Q: The target is a bacterial PIN family toxin from a toxin-antitoxin system: MKVFLDTNVLVSALTTRGLCTELFEAVLQAHDLLISESVIVELERILPEKMGQPKTITKNFVALLRTEAQLVSGTAPFPSLPDADDEPIVASAIAGQAQVFVTGDKALLELQRVEHLAMISPRQFWEMCITNRYL

The starting nanobody is: EVQVVESGGGLVQPGGSLRLSCAASGFTFQDRLVIMGWYRQAPGNQHERVAIIFSGGATFYPDSVKGRFTISRDNAKNTGYLQMNSLKSEDTAVYYCAARSALISAEPYWGQGTQVTVSS

Computed backbone of the complex, before any changes:
């Protein structure tokens, strides 16, 4: 399926040894990964400056994403969301025809759906994978 | 220098078993975002992925080998394995190990391949 991963999911995939790591790897192997250029820009800022990752590790992770993911971009008019900062990212996922948007953001999760795009947690997505319908 | 090297191929009768090994150097399977997989190519065919193992131990198999092949890894020995059971003539191919470490490189590292021949 077409899966959009939020910035914090990707940060967790690289910097932790938990659910987001295996979820990210599962998406690379069995699904179509979608991200936006804004996600790339945020990763290049956050990983070295906030998470202390070496710039070479950040560069290699971004190169992996540019090789394996479809980069998508939405244009105005954006969907109206509780946080205006989320509108361009969600619009990008919609423009790329993502089926699911994986996020830990509770405000987005409470929406459950924006247009055809389902807002789901990392745990919800992983549970879909392990049912053997999506691995 | 980063390398992966396969071993364990050979000739086996239908219904037999083989265990392939993939020894890695220049990186460690203990690192994050290290994915390892087995691929095969028969003459005239494209590469087929037959097994993959994720950094956390989760595995994936195509239907053609599911239930017959088992991928594993021993992080202490820096080695991956493919246990192949109930082998069939259509499993005859060159088997390649591939590993990817996002912390080192975006590109996968491929071995040179090991021949598996299933023949009566």
């Amino acid at each position: 399926m077409k899966v959009f991963l939020d910035t914090n999911v990707l940060v967790s995939a690289l910097t932790t040894r938990g659910l987001c790591t295996e979820l990210f790897e599962a998406v690379l192997q069995a699904h179509d990964l979608l991200i936006s250029e804004s996600v790339i820009v945020e990763l290049e800022r956050i990983l070295p400056e906030k998470m202390g990752q070496p710039k070479t590790i950040t560069k290699n992770f971004v190169a992996l994403l540019r090789t394996e993911a479809q980069l998508v971009s939405g244009t105005a008019p954006f969907p109206s969301l509780p946080d205006a900062d989320d509108e361009p990212i969600v619009a990008s996922a919609i423009a790329g025809q993502a089926q699911v948007f994986v996020t830990g953001d509770k405000a987005l999760l409470e929406l459950q759906r924006v247009e055809h795009l389902a807002m789901i947690s990392p745990r919800q997505f992983w549970e879909m994978c392990i049912t053997n319908r999506y691995l | 220098e980063v390398q992966v090297v396969e071993s364990g191929g050979g000739l086996v009768q239908p219904g037999g078993s083989l265990r392939l090994s993939c020894a890695a150097s220049g990186f460690t399977f203990q690192d994050r975002l290290v994915i390892m997989g087995w691929y095969r190519q028969a003459p005239g065919n494209q590469h087929e992925r037959v097994a993959i193992i994720f950094s956390g131990g989760a595995t994936f198999y195509p239907d053609s080998v599911k239930g017959r092949f088992t991928i594993s890894r021993d992080n202490a020995k820096n080695t991956g394995y493919l246990q192949m059971n109930s082998l069939k003539s259509e499993d005859t191919a060159v088997y390649y190990c591939a590993a990817r470490s996002a912390l080192i490189s975006a590109e996968p590292y491929w071995g040179q391949g090991t021949q598996v021949t299933v023949s009566s």

Where does it sit?

A: On a mostly helical site, where the target's acidic Glu22, Glu25 and Glu68 accompany hydrophobic residues such as Phe61, Leu64 and Trp126. All structures and outcomes here are predicted, not measured. Numbering is sequential along each chain, without an antibody scheme.

Q: Does the nanobody's Gly57Arg variant hold the target more tightly?

A: Seemingly not; its predicted grip loosens. In CDR2, Gly57 makes a backbone hydrogen bond to the target's Glu22. With arginine, no reliable placement emerges, perhaps because this loop needs glycine's flexibility.

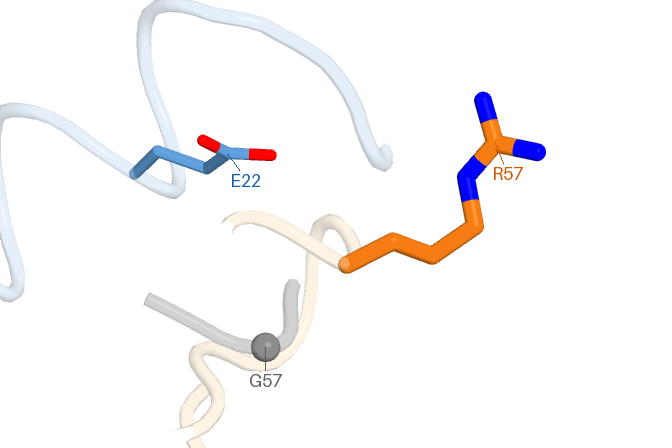
Gly57Arg beside the target's Glu22, with the old side chain gray, the new one orange and target residues blue. Only one of the repeated predictions is pictured each time, with dashes for its possible hydrogen bonds; the text follows the consensus of the predictions, so the two can differ.

Q: Does Ala58Ser hold on as well as before?

A: Yes, and far better, the prediction says. This CDR2 position still rests against the target's Trp126 and now hydrogen-bonds to Glu22 through both backbone and side chain. A small hydroxyl plausibly suits that carboxylate. Elsewhere, the binder's Phe54 gains contact with Glu22 and its Asp63 forms a salt bridge with the target's Arg133, though the binder's Lys66 brings a like charge nearby. This becomes the template, the design that further swaps build on.

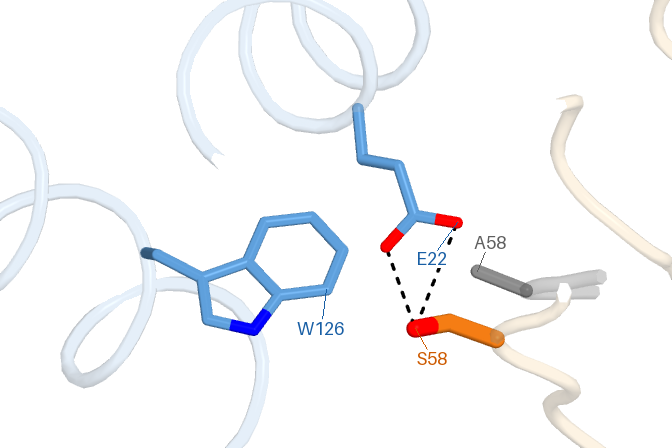
Ala58Ser with the target's Glu22 and Trp126.

Q: Does Val34Tyr weaken or strengthen the grip?

A: It greatly weakens the modelled grip. Val34, in CDR1, only grazes the target's Glu25, yet the variant cannot be placed with confidence. The contacts don't explain so large a loss.

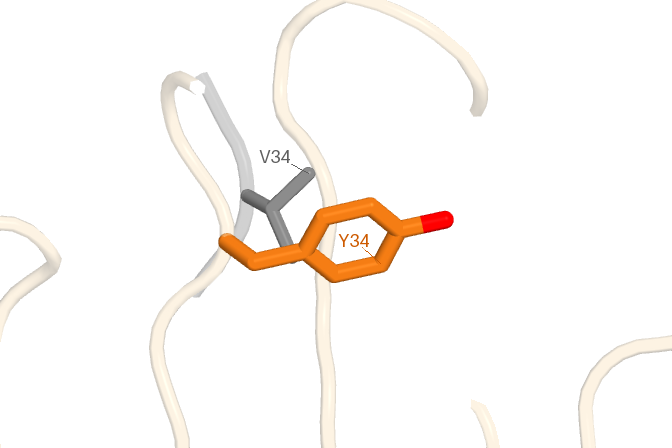
Val34Tyr, with no target residue close enough to draw.

Q: With Phe54Trp, does binding drop?

A: Yes, predicted binding drops sharply. CDR2's Phe54 nestles among the target's Glu22, Glu25, Ala26, Trp126 and Leu135. Tryptophan leaves the pose uncertain, possibly because its larger ring doesn't fit.

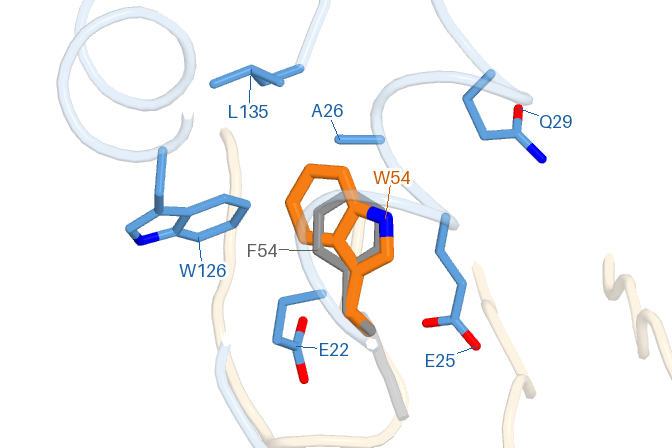
Phe54Trp among the target's Glu22, Glu25, Ala26, Gln29, Trp126 and Leu135.

Q: Does Arg32Asn/Ser55Asn/Arg100Tyr reduce the hold?

A: Yes, the computed hold is much reduced, with no dependable pose. In the template, CDR1's Arg32 hydrogen-bonds to the target's Gln53, CDR2's Ser55 hydrogen-bonds to Glu25, and CDR3's Arg100 forms a salt bridge with Glu68. This round can't apportion the blame.

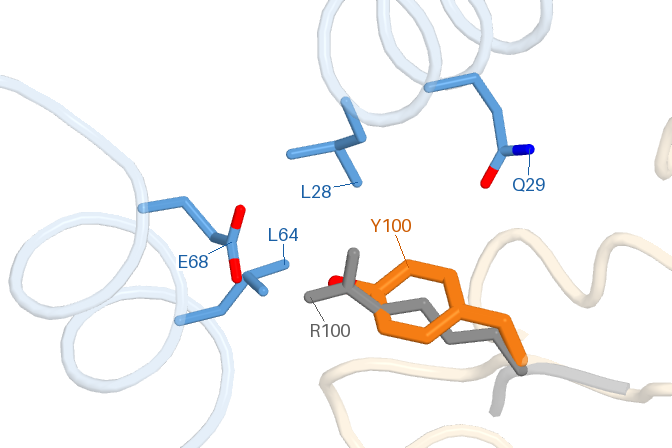
Arg100Tyr, laid onto the template's pose, near the target's Leu28, Gln29, Leu64 and Glu68.

Q: Does Arg32Ser strengthen the hold?

A: No, predicted binding gets far weaker, and the placement becomes unclear. Serine is probably too short to replace arginine's hydrogen bond to the target's Gln53.

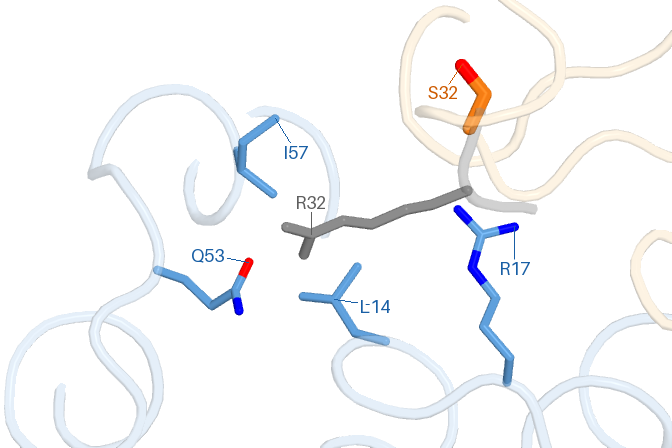
Arg32Ser with the target's Leu14, Arg17, Gln53 and Ile57.

Q: Does Arg100Ala hold on more tightly?

A: Seemingly not; its modelled grip loosens badly, leaving no trustworthy pose. Alanine gives up both the salt bridge to the target's Glu68 and most of the side chain's bulk, and either could matter.

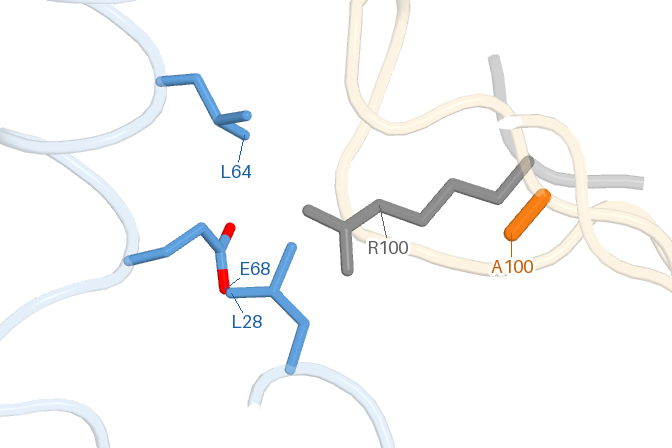
Arg100Ala with the target's Leu28, Leu64 and Glu68.

Q: Does Ser55Val hold on as well as the template?

A: No, it is predicted to hold far less well. Serine hydrogen-bonds to the target's Glu25 through backbone and hydroxyl, whereas the variant finds no convincing position. A branched, nonpolar group likely sits poorly against that carboxylate.

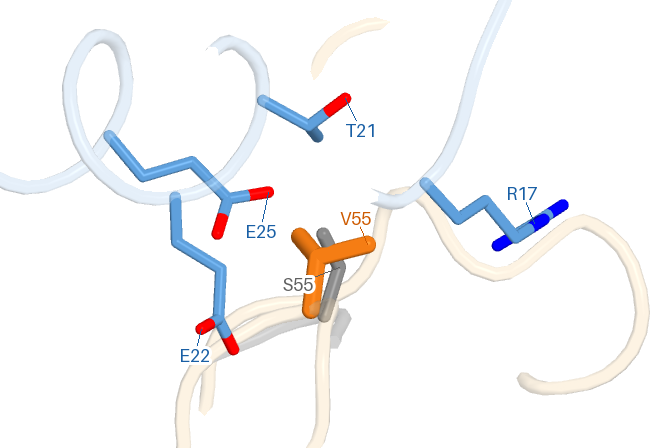
Ser55Val, laid onto the template's pose, near the target's Arg17, Thr21, Glu22 and Glu25.

Q: Does Arg32Gly/Ser58Gly/Leu103Phe weaken or strengthen the grip?

A: It weakens the expected grip severely, and the pose is unresolved. The glycines remove side chains that bond to the target's Gln53 and Glu22, while phenylalanine replaces a CDR3 leucine lying against the target's Asn60 and Phe61. Their effects can't be separated in this round.

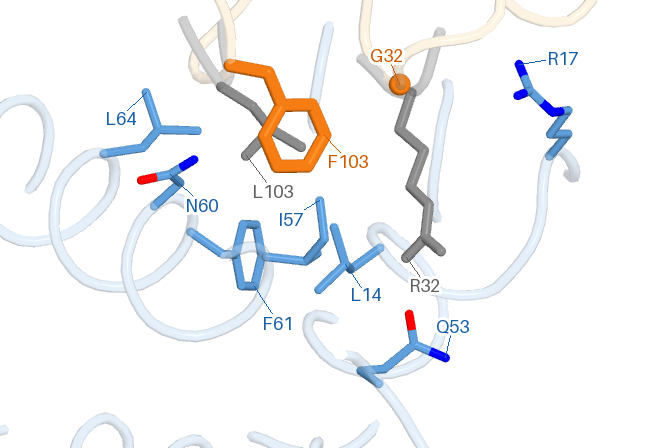
Leu103Phe and Arg32Gly, laid onto the template's pose, near target residues including Gln53, Asn60 and Phe61.

Q: With Ile52Pro, does binding drop?

A: Yes, modelled binding drops. CDR2's Ile52 leans on the target's Gln29, while proline keeps no consistent contact. Losing that packing is the likely cost.

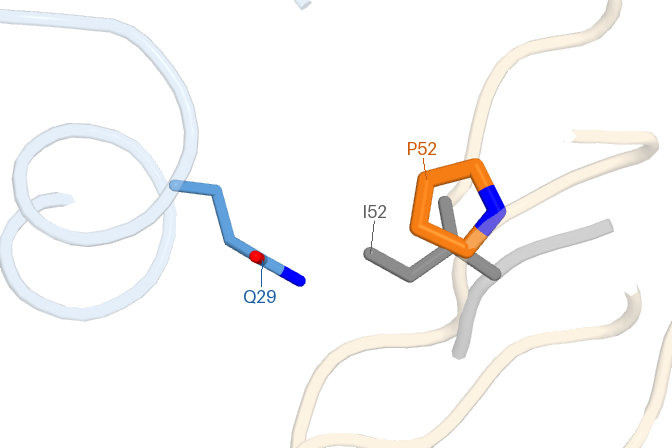
Ile52Pro beside the target's Gln29.

Q: Does Arg100Leu reduce the hold?

A: No, the predicted hold becomes firmer. The salt bridge to the target's Glu68 goes, and leucine only brushes its Leu28 and Gln29, but the binder's Ala106 now settles against the target's Thr67 and Glu68. Given alanine's poor showing, bulk may matter more than charge at position 100. Leu100 joins Ser58 in the template.

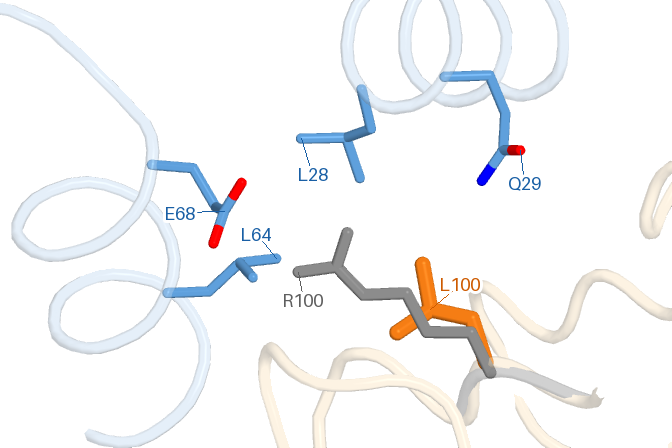
Arg100Leu with the target's Leu28, Gln29, Leu64 and Glu68.

Q: Does Arg32Ile strengthen the hold?

A: No, computed binding gets much weaker. In this template, Arg32 lies against the target's Leu14 and hydrogen-bonds to that residue's backbone and to Gln53. Isoleucine touches the target's Leu14, Arg17 and Thr21 but makes neither bond, and the binder's Ala106 loses its new contacts. Packing apparently can't replace arginine's long polar reach.

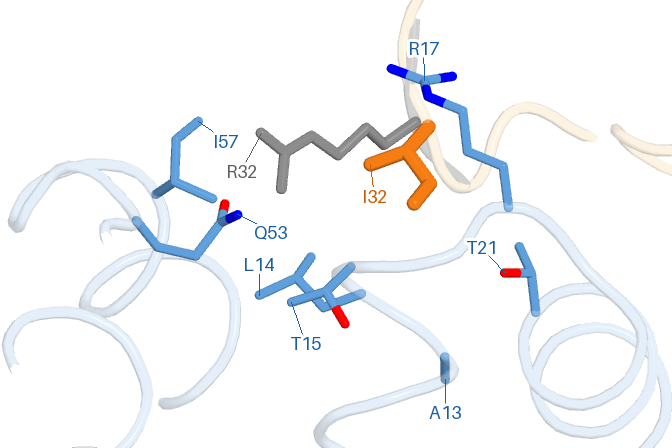
Arg32Ile among target residues including Leu14, Arg17, Thr21 and Gln53.

Q: Does Gln30Glu/Ile35His/Phe54Arg hold on more tightly?

A: Seemingly not; its predicted grip loosens drastically, and no credible placement remains. In the template's CDR1, Gln30 makes a backbone hydrogen bond to the target's Arg17, and Ile35 rests on the target's Glu25 and Gln29. Replacing that isoleucine and the closely surrounded Phe54 with polar side chains may spoil the packing, but this round isolates no single swap.

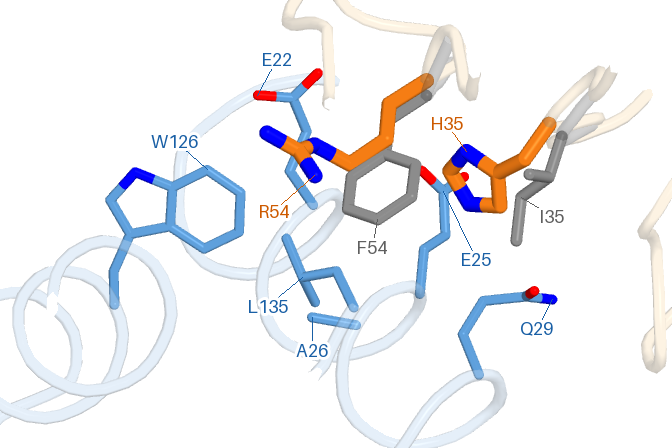
Phe54Arg and Ile35His, laid onto the template's pose, near target residues including Glu22, Glu25, Gln29 and Trp126.

Q: Does Phe29Leu/Leu100Arg/Ala102Tyr still hold on as well as before?

A: Yes, and even better, by prediction. CDR1's position 29 only skims the target's Arg17, before and after. Arg100 restores the salt bridge to the target's Glu68. In CDR3, Tyr102 keeps alanine's contact with the target's Leu64, adds Leu28 and hydrogen-bonds to Gln29, so a ring with a hydroxyl may suit this mixed patch. Meanwhile, the binder's Leu103 loses contact with the target's Leu14, and the binder's Ala106 with Thr67 and Glu68. No swap can be credited alone, and all three enter the template.

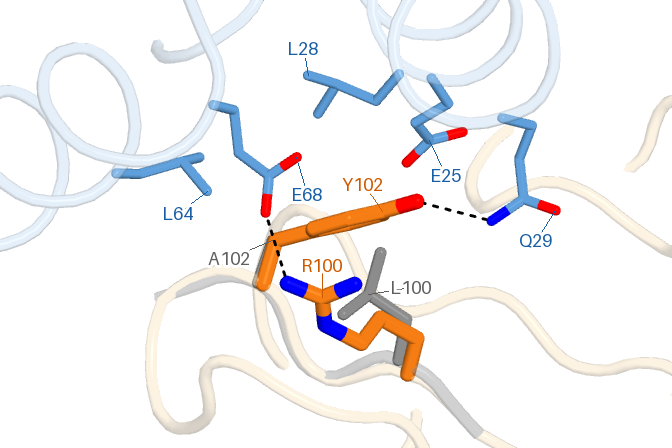
Ala102Tyr and Leu100Arg with the target's Glu25, Leu28, Gln29, Leu64 and Glu68.

Q: Does Ile52Ser weaken or strengthen the grip?

A: It weakens the modelled grip a great deal. Where isoleucine presses on the target's Gln29, serine makes no lasting contact, and the binder's Phe60 also parts from the target's Trp126. As with proline, the missing hydrophobic reach is a plausible cause.

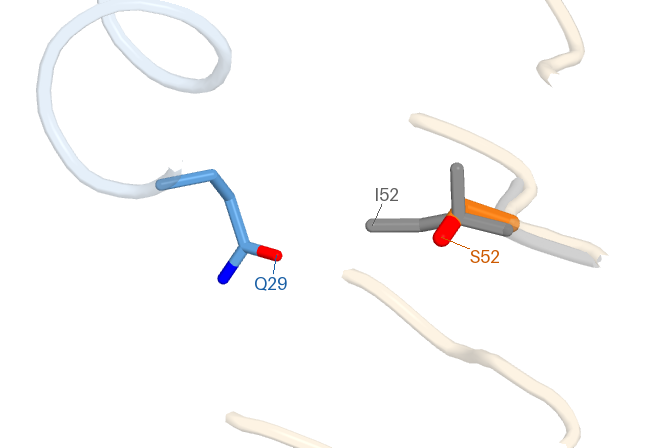
Ile52Ser beside the target's Gln29.

Q: Which design comes out best overall?

A: The one carrying Phe29Leu/Ala58Ser/Ala102Tyr, with position 100 back at its starting arginine. It is predicted to bind far better than the starting nanobody, and its interface is modelled with confidence.

Its sequence is: EVQVVESGGGLVQPGGSLRLSCAASGFTLQDRLVIMGWYRQAPGNQHERVAIIFSGGSTFYPDSVKGRFTISRDNAKNTGYLQMNSLKSEDTAVYYCAARSYLISAEPYWGQGTQVTVSS

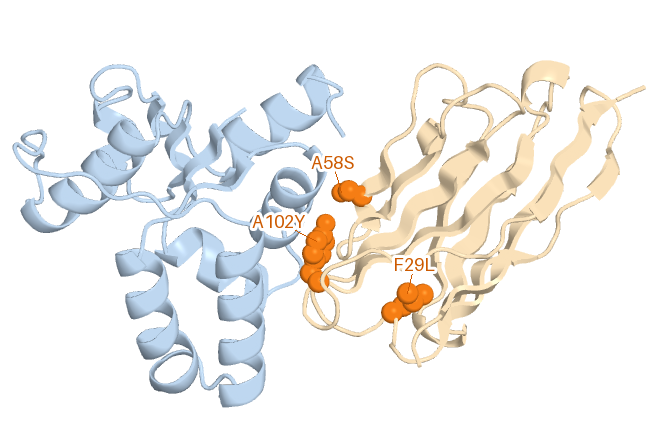
The whole final complex, with the target pale blue, the binder pale orange and the side chains that differ from the start as orange spheres.

Q: So what does this target want from a binder?

A: The predictions favor a CDR2 that meets the target's Glu22 and Glu25 with small hydrogen-bonding residues: serines at 55 and 58, and glycine at 57. Around them, they favor well-fitted hydrophobic side chains, with the binder's Ile52 against the target's Gln29, and Phe54 against the target's Trp126 and Leu135. In CDR1, position 32 does best with arginine, which reaches the target's Gln53 and the backbone of its Leu14. In CDR3, position 100 accepts arginine or leucine, and Tyr102 looks well matched to the target's Leu28, Gln29 and Leu64, though it appears only alongside other swaps.

The predictions disfavor larger side chains at binder positions 34, 54 and 57, valine at 55, proline or serine at 52, a shorter side chain at 32, and alanine at 100.